The target is an MT-A70 family methyltransferase from Methylosinus sp. Sm6, possibly a single domain of the full protein. The site is a helical patch with neighbouring loops and strands, and it offers a mix of hydrophobic and charged side chains.

Target sequence: MSEPWPFGALPPKSYDLILADPPWEYEIYSSAGKAKTPLAQYRCMPLTEIAALDVGRLARRHAWLLLWSTAPHLADALYVMRSWGFGYRSRVNWRKVFASGAPAIGLGYLVRSQDETLLIGAIGKPSSGQSFVSPFDGVRREHSRKPEELYPLIDAFAPGARRCELFARTRRPGWDYALSDELDKFEAGA

The starting design is a helical minibinder of 64 residues: SKMEKELEELEEKFKNGTHDDESWEKLRKMQRYFQKKVDDGDDSDPDLTIEFFAAFEQIMIYLQ

Computed backbone of the complex, before any changes:
Amino acid sequence: MSEPWPFGALPPKSYDLILADPPWEYEIYSSAGKAKTPLAQYRCMPLTEIAALDVGRLARRHAWLLLWSTAPHLADALYVMRSWGFGYRSRVNWRKVFASGAPAIGLGYLVRSQDETLLIGAIGKPSSGQSFVSPFDGVRREHSRKPEELYPLIDAFAPGARRCELFARTRRPGWDYALSDELDKFEAGA
Amino acid sequence: SKMEKELEELEEKFKNGTHDDESWEKLRKMQRYFQKKVDDGDDSDPDLTIEFFAAFEQIMIYLQ
């Protein structure tokens, strides 16, 4: 349970919906071996630190958490959702497509996922508008960018929700933000 | 196999809601292990790999 307030100016217990994209990828390792190659320059946020953020402190009594995960960290993300106080409810898969709209199909769905998964969790009994449809198509972009196609779907899912995004790489009107600077520290300061 | 037994026991704990922090740690370690095999193209133990991912999907259903 974290005592510090890592969310900057965000007010506690104020958000109906929280979107988060924690830096799961292991970019900093071999820190024990400083003489190593450029890989020793990467840092990741340890799972215990991600879990300790205790994101539920941002949530209103009835709130959604939308939590990005990648294939190697899906179990980590489920654990973090629990640690933050949200109950897992469902998931929405992002099906990566080419700009033409054609599916980017690989070895795929059966044994490994080229799709990324957005976990949906809840505190209390938040209401929803239009359901997500899984999967949803979104164009694959560089640098692990999340699909811009998601944000209108969130608007329809939780109309009028007060929203914040944690670990955002880009900013959009109508969202509050925290931990974007922390993400830069981990990714750049390795 | 030993890992098959561990997986069956783990799945049962999530099914019955008796899972604890040790259960989560084991799940995370197994998921990382099998995902790495897939990402690396390691074909060893293909039946166990399939069994793991099927169990993992079932665990997600139990968590709903």
């Amino acid at each position: 349970m974290s005592e510090p307030w890592p969310f900057g100016a965000l007010p506690p217990k104020s958000y109906d919906l929280i979107l988060a994209d924690p830096p799961w990828e292991y970019e900093i390792y071999s820190s024990a071996g400083k003489a190593k190659t450029p890989l020793a320059q990467y840092r990741c946020m340890p799972l215990t630190e991600i879990a300790a953020l205790d994101v539920g402190r941002l949530a209103r009594r009835h709130a959604w958490l939308l939590l990005w995960s990648t294939a190697p960290h899906l179990a980590d993300a489920l654990y973090v959702m629990r640690s933050w106080g949200f109950g897992y409810r469902s998931r929405v898969n992002w099906r990566k497509v080419f700009a033409s709209g054609a599916p980017a199909i690989g070895l795929g769905y059966l044994v490994r996922s080229q799709d990324e998964t957005l976990l949906i969790g809840a505190i209390g009994k938040p209401s929803s508008g239009q359901s997500f449809v899984s999967p949803f198509d979104g164009v694959r972009r560089e640098h692990s960018r999340k699909p811009e196609e998601l944000y209108p779907l969130i608007d329809a899912f939780a109309p009028g929700a007060r929203r914040c995004e944690l670990f955002a790489r880009t900013r959009r009107p109508g969202w509050d933000y925290a931990l974007s600077d922390e993400l830069d520290k981990f990714e750049a300061g390795a | 196999s030993k890992m098959e037994k561990e997986l069956e026991e783990l799945e049962e704990k999530f099914k019955n809601g008796t899972h604890d922090d040790e259960s989560w740690e084991k799940l995370r370690k197994m998921q990382r292990y099998f995902q790495k095999k897939v990402d690396d193209g390691d074909d060893s133990d293909p039946d166990l790999t399939i069994e793991f991912f099927a169990a993992f999907e079932q665990i997600m259903i139990y968590l709903q």

The binder's second helix lies along the target's A71 to R82, while its third helix and C-terminus face the target's L74, L78, Y88 and R91. None of these binders has been made or tested, so every structure and outcome here is computed. Each mutant is built on the best design so far, called the parent, and compared with it.

With H19Y in place, the binder is predicted to roughly match the parent. H19, in a binder loop, has no lasting contact with the target, whereas the tyrosine lies against the target's R82 and hydrogen-bonds to it. An added contact need not bring a net gain, and H19 stays.

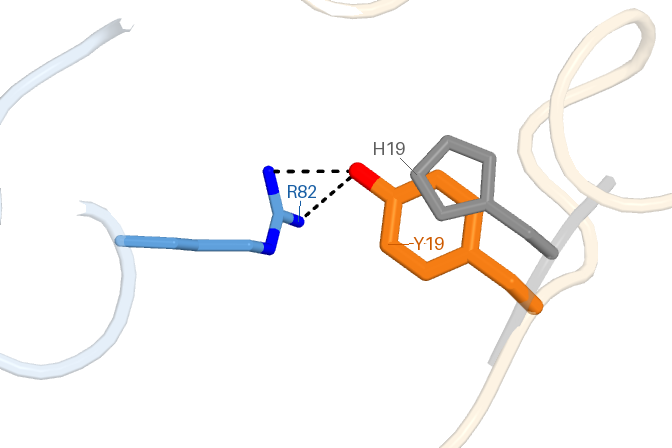
H19Y beside the target's R82, with the old side chain in gray, the new one in orange and target residues in blue. The close-ups each come from a single predicted structure, whose polar contacts are dashed; the text follows the consensus of the predictions, so the two can differ.

E57V sends predicted affinity sharply down. E57, on the third helix, forms a salt bridge with the target's R91. Valine is short and uncharged, and with it the binder cannot be placed reliably on the target. The charge pair may help anchor this helix.

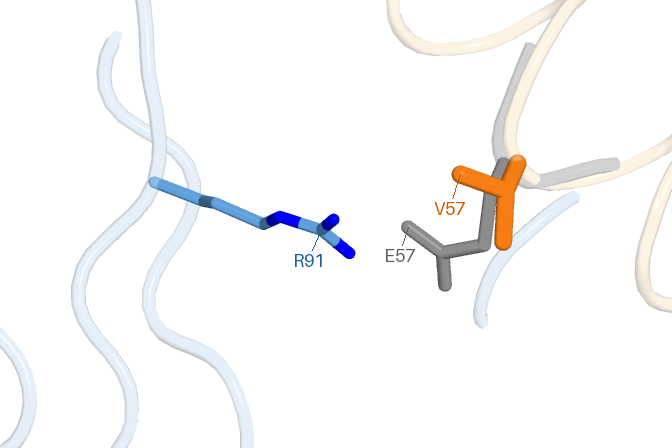
E57V laid onto the parent's pose, with the target's R91.

V38E is predicted to be highly detrimental to binding. V38, on the second helix, rests against the target's V111, while the glutamate finds no stable partner. A carboxylate is probably a poor neighbour for that hydrophobic side chain, and the parent keeps its valine.

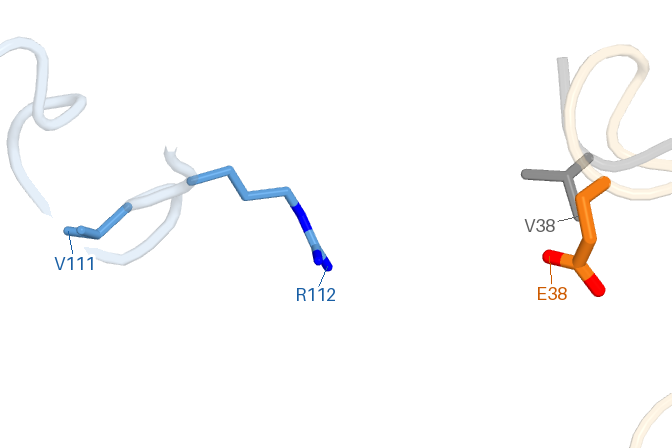
V38E near the target's V111 and R112.

The next mutant carries R28Y/E57S/L63F, and a severe impairment of modelled binding follows, with no trustworthy pose. In the parent, R28 of the second helix lies against the target's L47, A75 and Y79 and pairs with its D76. On the third helix, E57 pairs with the target's R91, and L63 only grazes its L78 and Y88. Both salt bridges are removed as a bulky ring is added, so the damage cannot be assigned to one change.

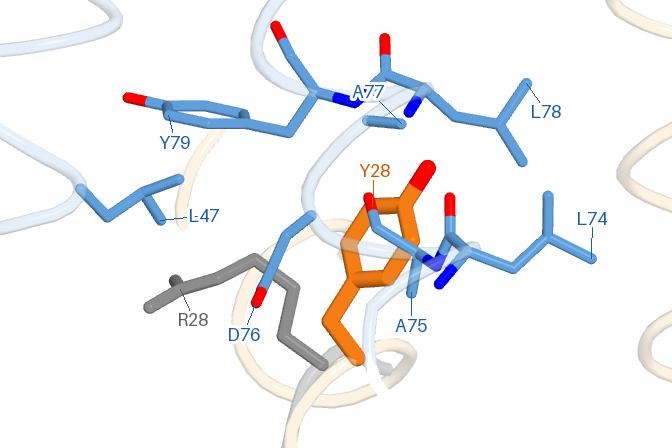
R28Y laid onto the parent's pose, among target residues including L47, A75, D76 and Y79.

After E4K/D21E/M60L, predicted binding improves. Position 4, on the first helix, stays clear of the target. On the second helix, E21 preserves the aspartate's salt bridge to the target's R82 and, being longer, also reaches its Y79 to pack and hydrogen-bond. On the third, L60 keeps the methionine's contacts with the target's L78 and Y88 but no longer touches R91. The extra reach of E21 is a plausible contributor, though the changes are not separated. This mutant becomes the parent.

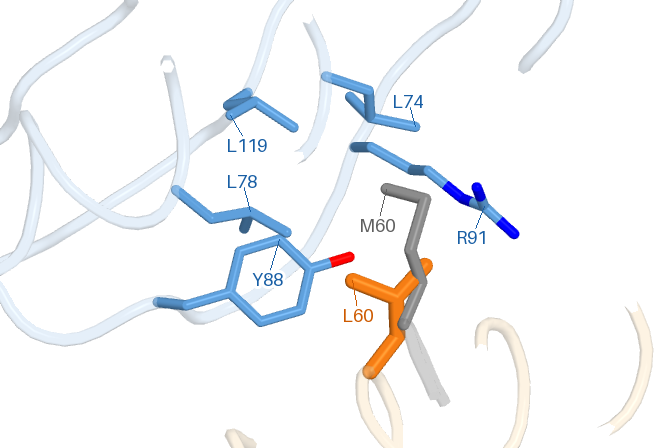
M60L with the target's L74, L78, Y88, R91 and L119.

For F56I, the predicted outcome is a large loss of affinity. F56, on the third helix, covers the target's L74 and A75, and the isoleucine version has no dependable pose. Hydrophobicity alone seems insufficient here: a smaller, branched side chain probably cannot fill the space of the flat ring.

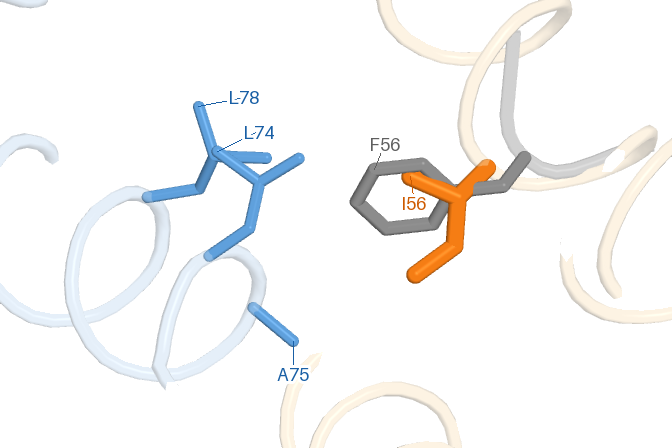
F56I with the target's L74, A75 and L78.

With Q31N, the binder appears in the model to outbind the parent. Q31, midway along the second helix, sits against the target's A75 and hydrogen-bonds to the backbone of A71 and A75. Asparagine retains all this and adds a bond to the backbone of the target's L74, while the binder's L27 settles against A75. The shorter amide seems to fit this stretch of main chain more closely, and N31 is carried forward.

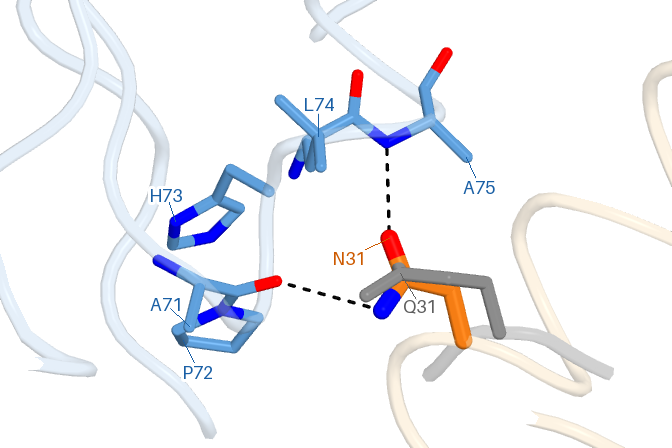
Q31N beside the target's A71 to A75.

W24Y lowers predicted affinity steeply. On the second helix, tyrosine touches the same target residues as the tryptophan, L78, Y79 and R82, and the binder's L60 even picks up the target's R91. The contacts therefore do not explain the drop, although the larger indole may cover this surface more fully.

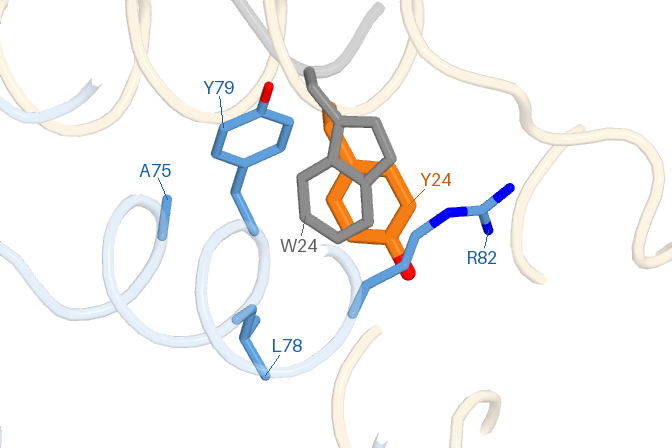
W24Y with the target's A75, L78, Y79 and R82.

Applied to the parent, E21S is expected to weaken binding. The glutamate engages the target's Y79 and forms a salt bridge with its R82, while serine, short and neutral, holds on to neither. This suggests that an acid with enough reach is useful at this end of the second helix.

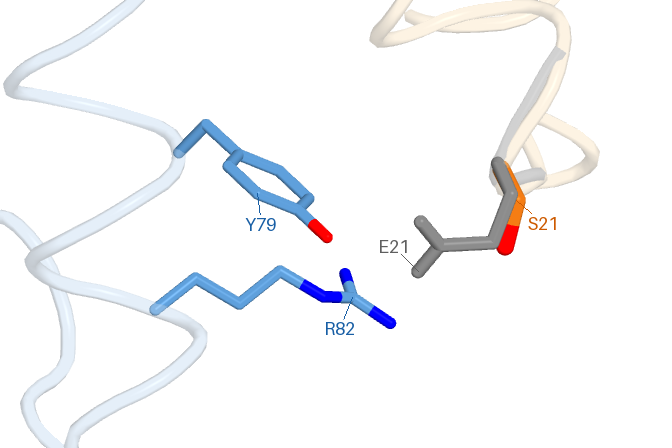
E21S with the target's Y79 and R82.

Changing the binder's last residue by Q64N has no net effect on predicted binding. Q64 leans on the target's Y88 and hydrogen-bonds to the backbone of its R89. Asparagine keeps that bond and packs against R89 instead of Y88, apparently an even trade, so the parent is unchanged.

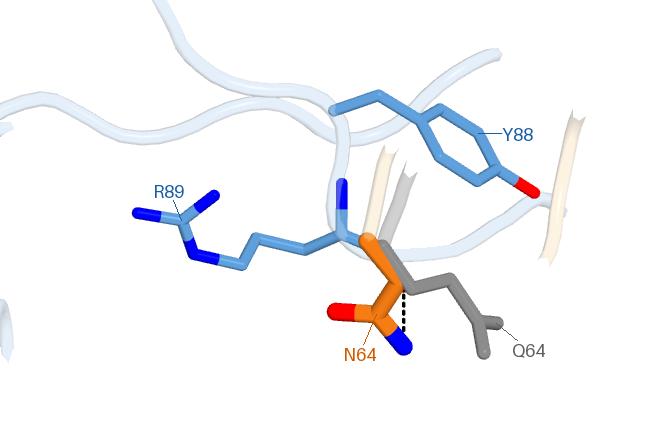
Q64N with the target's Y88 and R89.

Modelled binding also remains comparable after Q64E. The glutamate stays against the target's Y88 but gives up the backbone bond to R89. The terminus evidently tolerates the loss of either interaction, and Q64 remains.

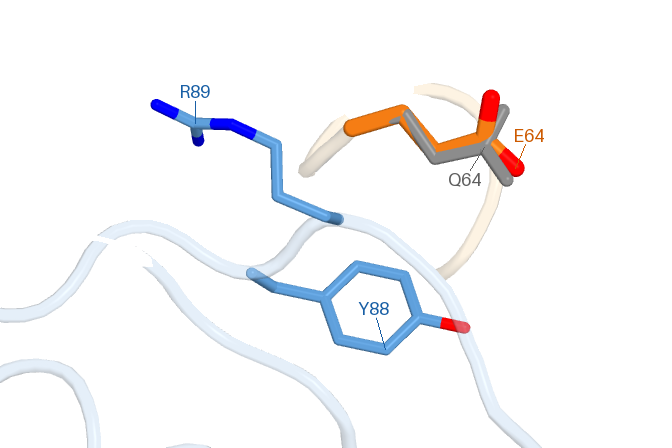
Q64E with the target's Y88 and R89.

For W24F/R32L/L63W, the prediction is a major loss of affinity, and no convincing complex emerges. The changes shrink the ring over the target's L78, Y79 and R82, remove the salt bridge from the second helix's R32 to the target's D76, and put a large indole where L63 now fits against the target's L78 and Y88. Any of these could be responsible.

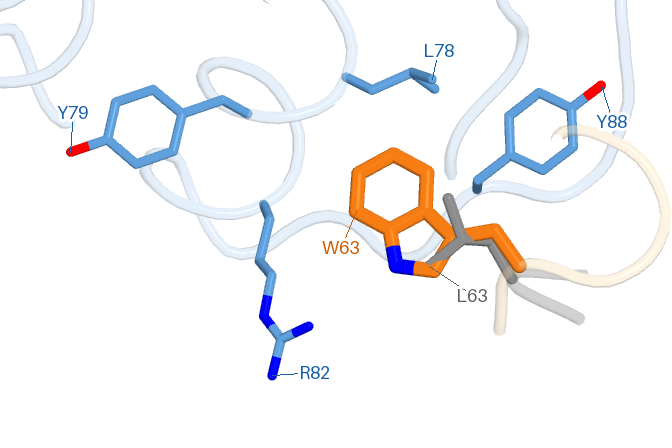
L63W with the target's L78, Y79, R82 and Y88.

With R28K/R32N/L60M, the binder is predicted to fall far short of the parent, and its placement becomes uncertain. Both arginines normally pair with the target's D76. Lysine keeps the charge but lacks the broad guanidinium group, and asparagine has no charge at all. Since M60 was compatible with a docked pose in the starting design, the arginine changes are the likelier cause.

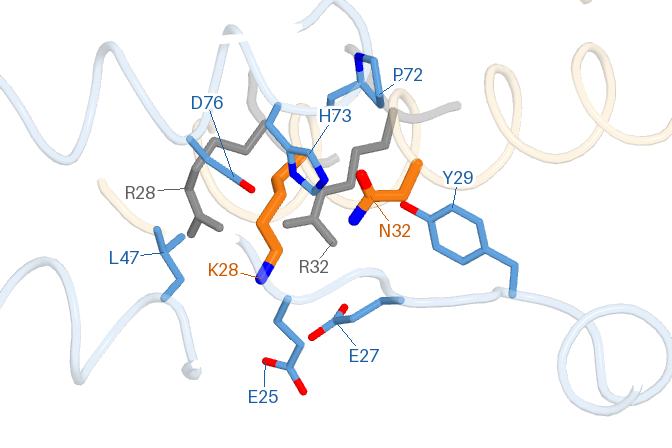
R28K and R32N near target residues including L47, P72, H73 and D76.

R32H/V38W/L60M moves predicted affinity down. H32 offers the target's D76 a hydrogen bond in place of a salt bridge. W38 reaches the target's V111, which V38 no longer touches steadily in this parent, and M60 adds the target's L74 and R91 to L78 and Y88. Elsewhere, the binder's R28 leaves the target's Y79, and N31 swaps its backbone bonds to L74 and A75 for one to P72. The new packing may not make up for this disturbance along the second helix.

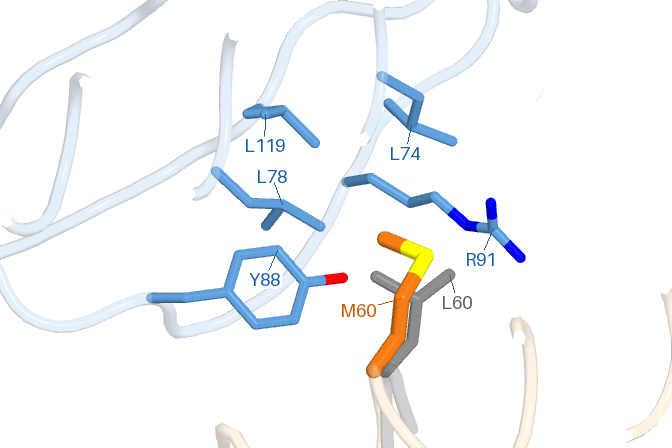
L60M with the target's L74, L78, Y88, R91 and L119.

P46K is predicted to benefit binding, and it joins the parent. Neither proline nor lysine at this position, early in the third helix, makes a persistent contact with the target, so the interface does not explain the gain. An effect on the helix itself or on the binder's overall charge is possible.

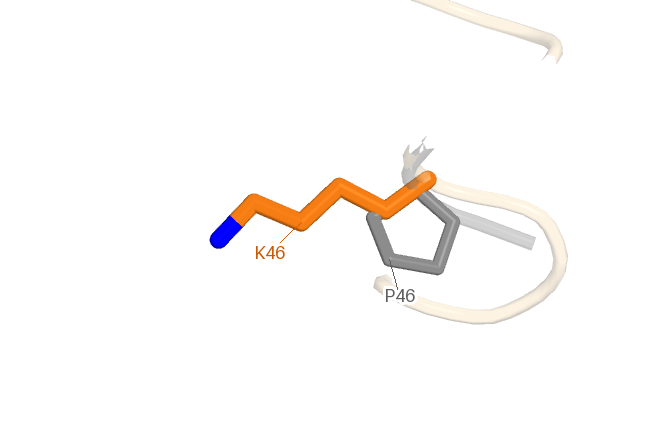
P46K, with no target residue close enough to be drawn.

The binder is next changed by W24F/K29E/N31Q, and modelled binding is greatly impaired. F24 keeps the target's R82 but loses L78 and Y79, Q31 lacks the backbone bond to the target's L74, and position 29 makes no steady contact either way. The binder's E21 also slips off the target's Y79 and its Q35 off A71, although L60 gains R91. The result agrees with the single changes at 24 and 31, without showing how much each contributes.

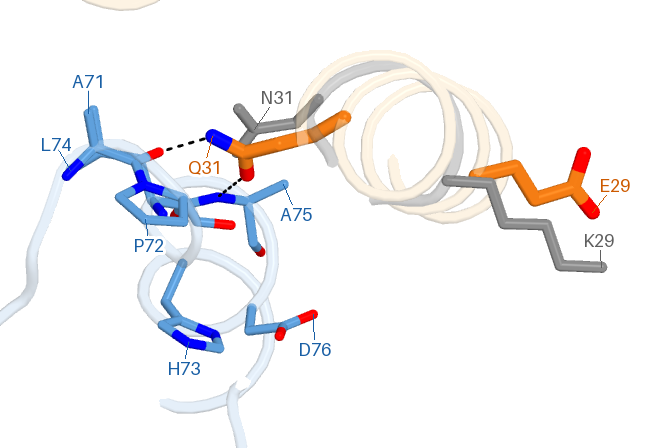
N31Q and K29E near the target's A71 to D76.

Predicted binding deteriorates drastically after L27I/E57K/L60Y, leaving no credible pose. In the parent, L27 touches the target's A75, E57 pairs with its R91, and L60 rests on its L78 and Y88. A lysine facing R91 would turn attraction into repulsion, but the altered branching at 27 and the bulk at 60 may also matter.

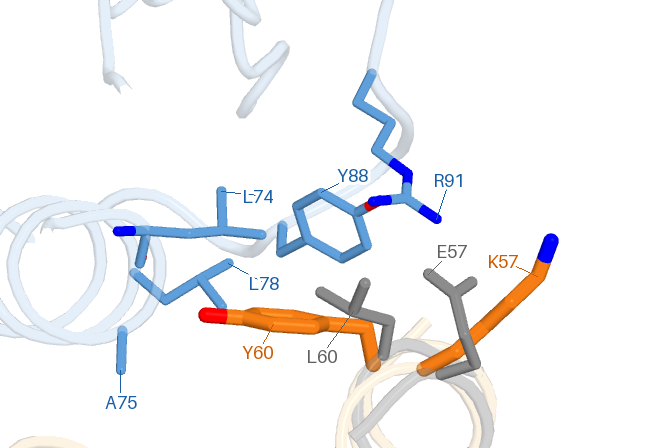
L60Y and E57K laid onto the parent's pose, with the target's L74, A75, L78, Y88 and R91.

For L63F alone, the computed outcome is a large loss of affinity. Phenylalanine meets the target's L78 and Y88 just as leucine does, but the binder's F56 loses L78 while L60 gains R91. The ring may be too bulky, shifting how the third helix sits, and L63 is retained.

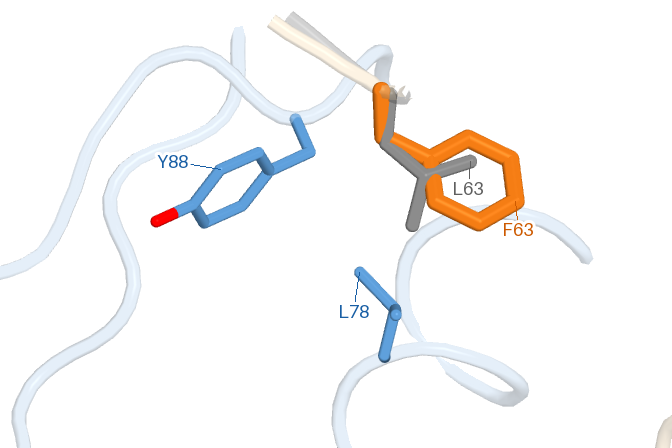
L63F with the target's L78 and Y88.

The best design overall carries E4K/D21E/Q31N/P46K/M60L. It is predicted to bind far better than the starting design, with a confidently modelled interface.

Final sequence: SKMKKELEELEEKFKNGTHDEESWEKLRKMNRYFQKKVDDGDDSDKDLTIEFFAAFEQILIYLQ

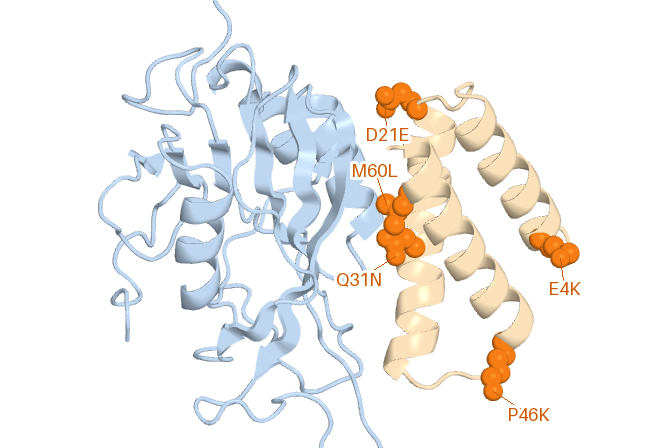
The final complex, with the target in pale blue, the binder in pale orange and side chains that differ from the start as orange spheres.

Against this target, the predictions favor a well-fitted hydrophobic centre bordered by complementary charges. The binder's centre wants tryptophan at 24 over the target's L78, Y79 and R82, and phenylalanine at 56 over its L74, A75 and L78. Leucines complete the packing, with 27 on the target's A75 and 60 and 63 on its L78 and Y88. A short amide at 31 suits the target's backbone at A71, L74 and A75, with the binder's Q35 alongside on A71 and P72.

Around that centre, the models favor glutamate at 21 for the target's Y79 and R82, glutamate at 57 for its R91, and arginines at 28 and 32 for its D76, though those arginines were only changed in combinations. Lysine is preferred to proline at 46 for reasons that remain unclear, while binder positions 19 and 64 tolerate the alternatives tried. The predictions argue against smaller side chains at 24 and 56, aromatic bulk at 63, an acid at 38, and breaking the salt bridges.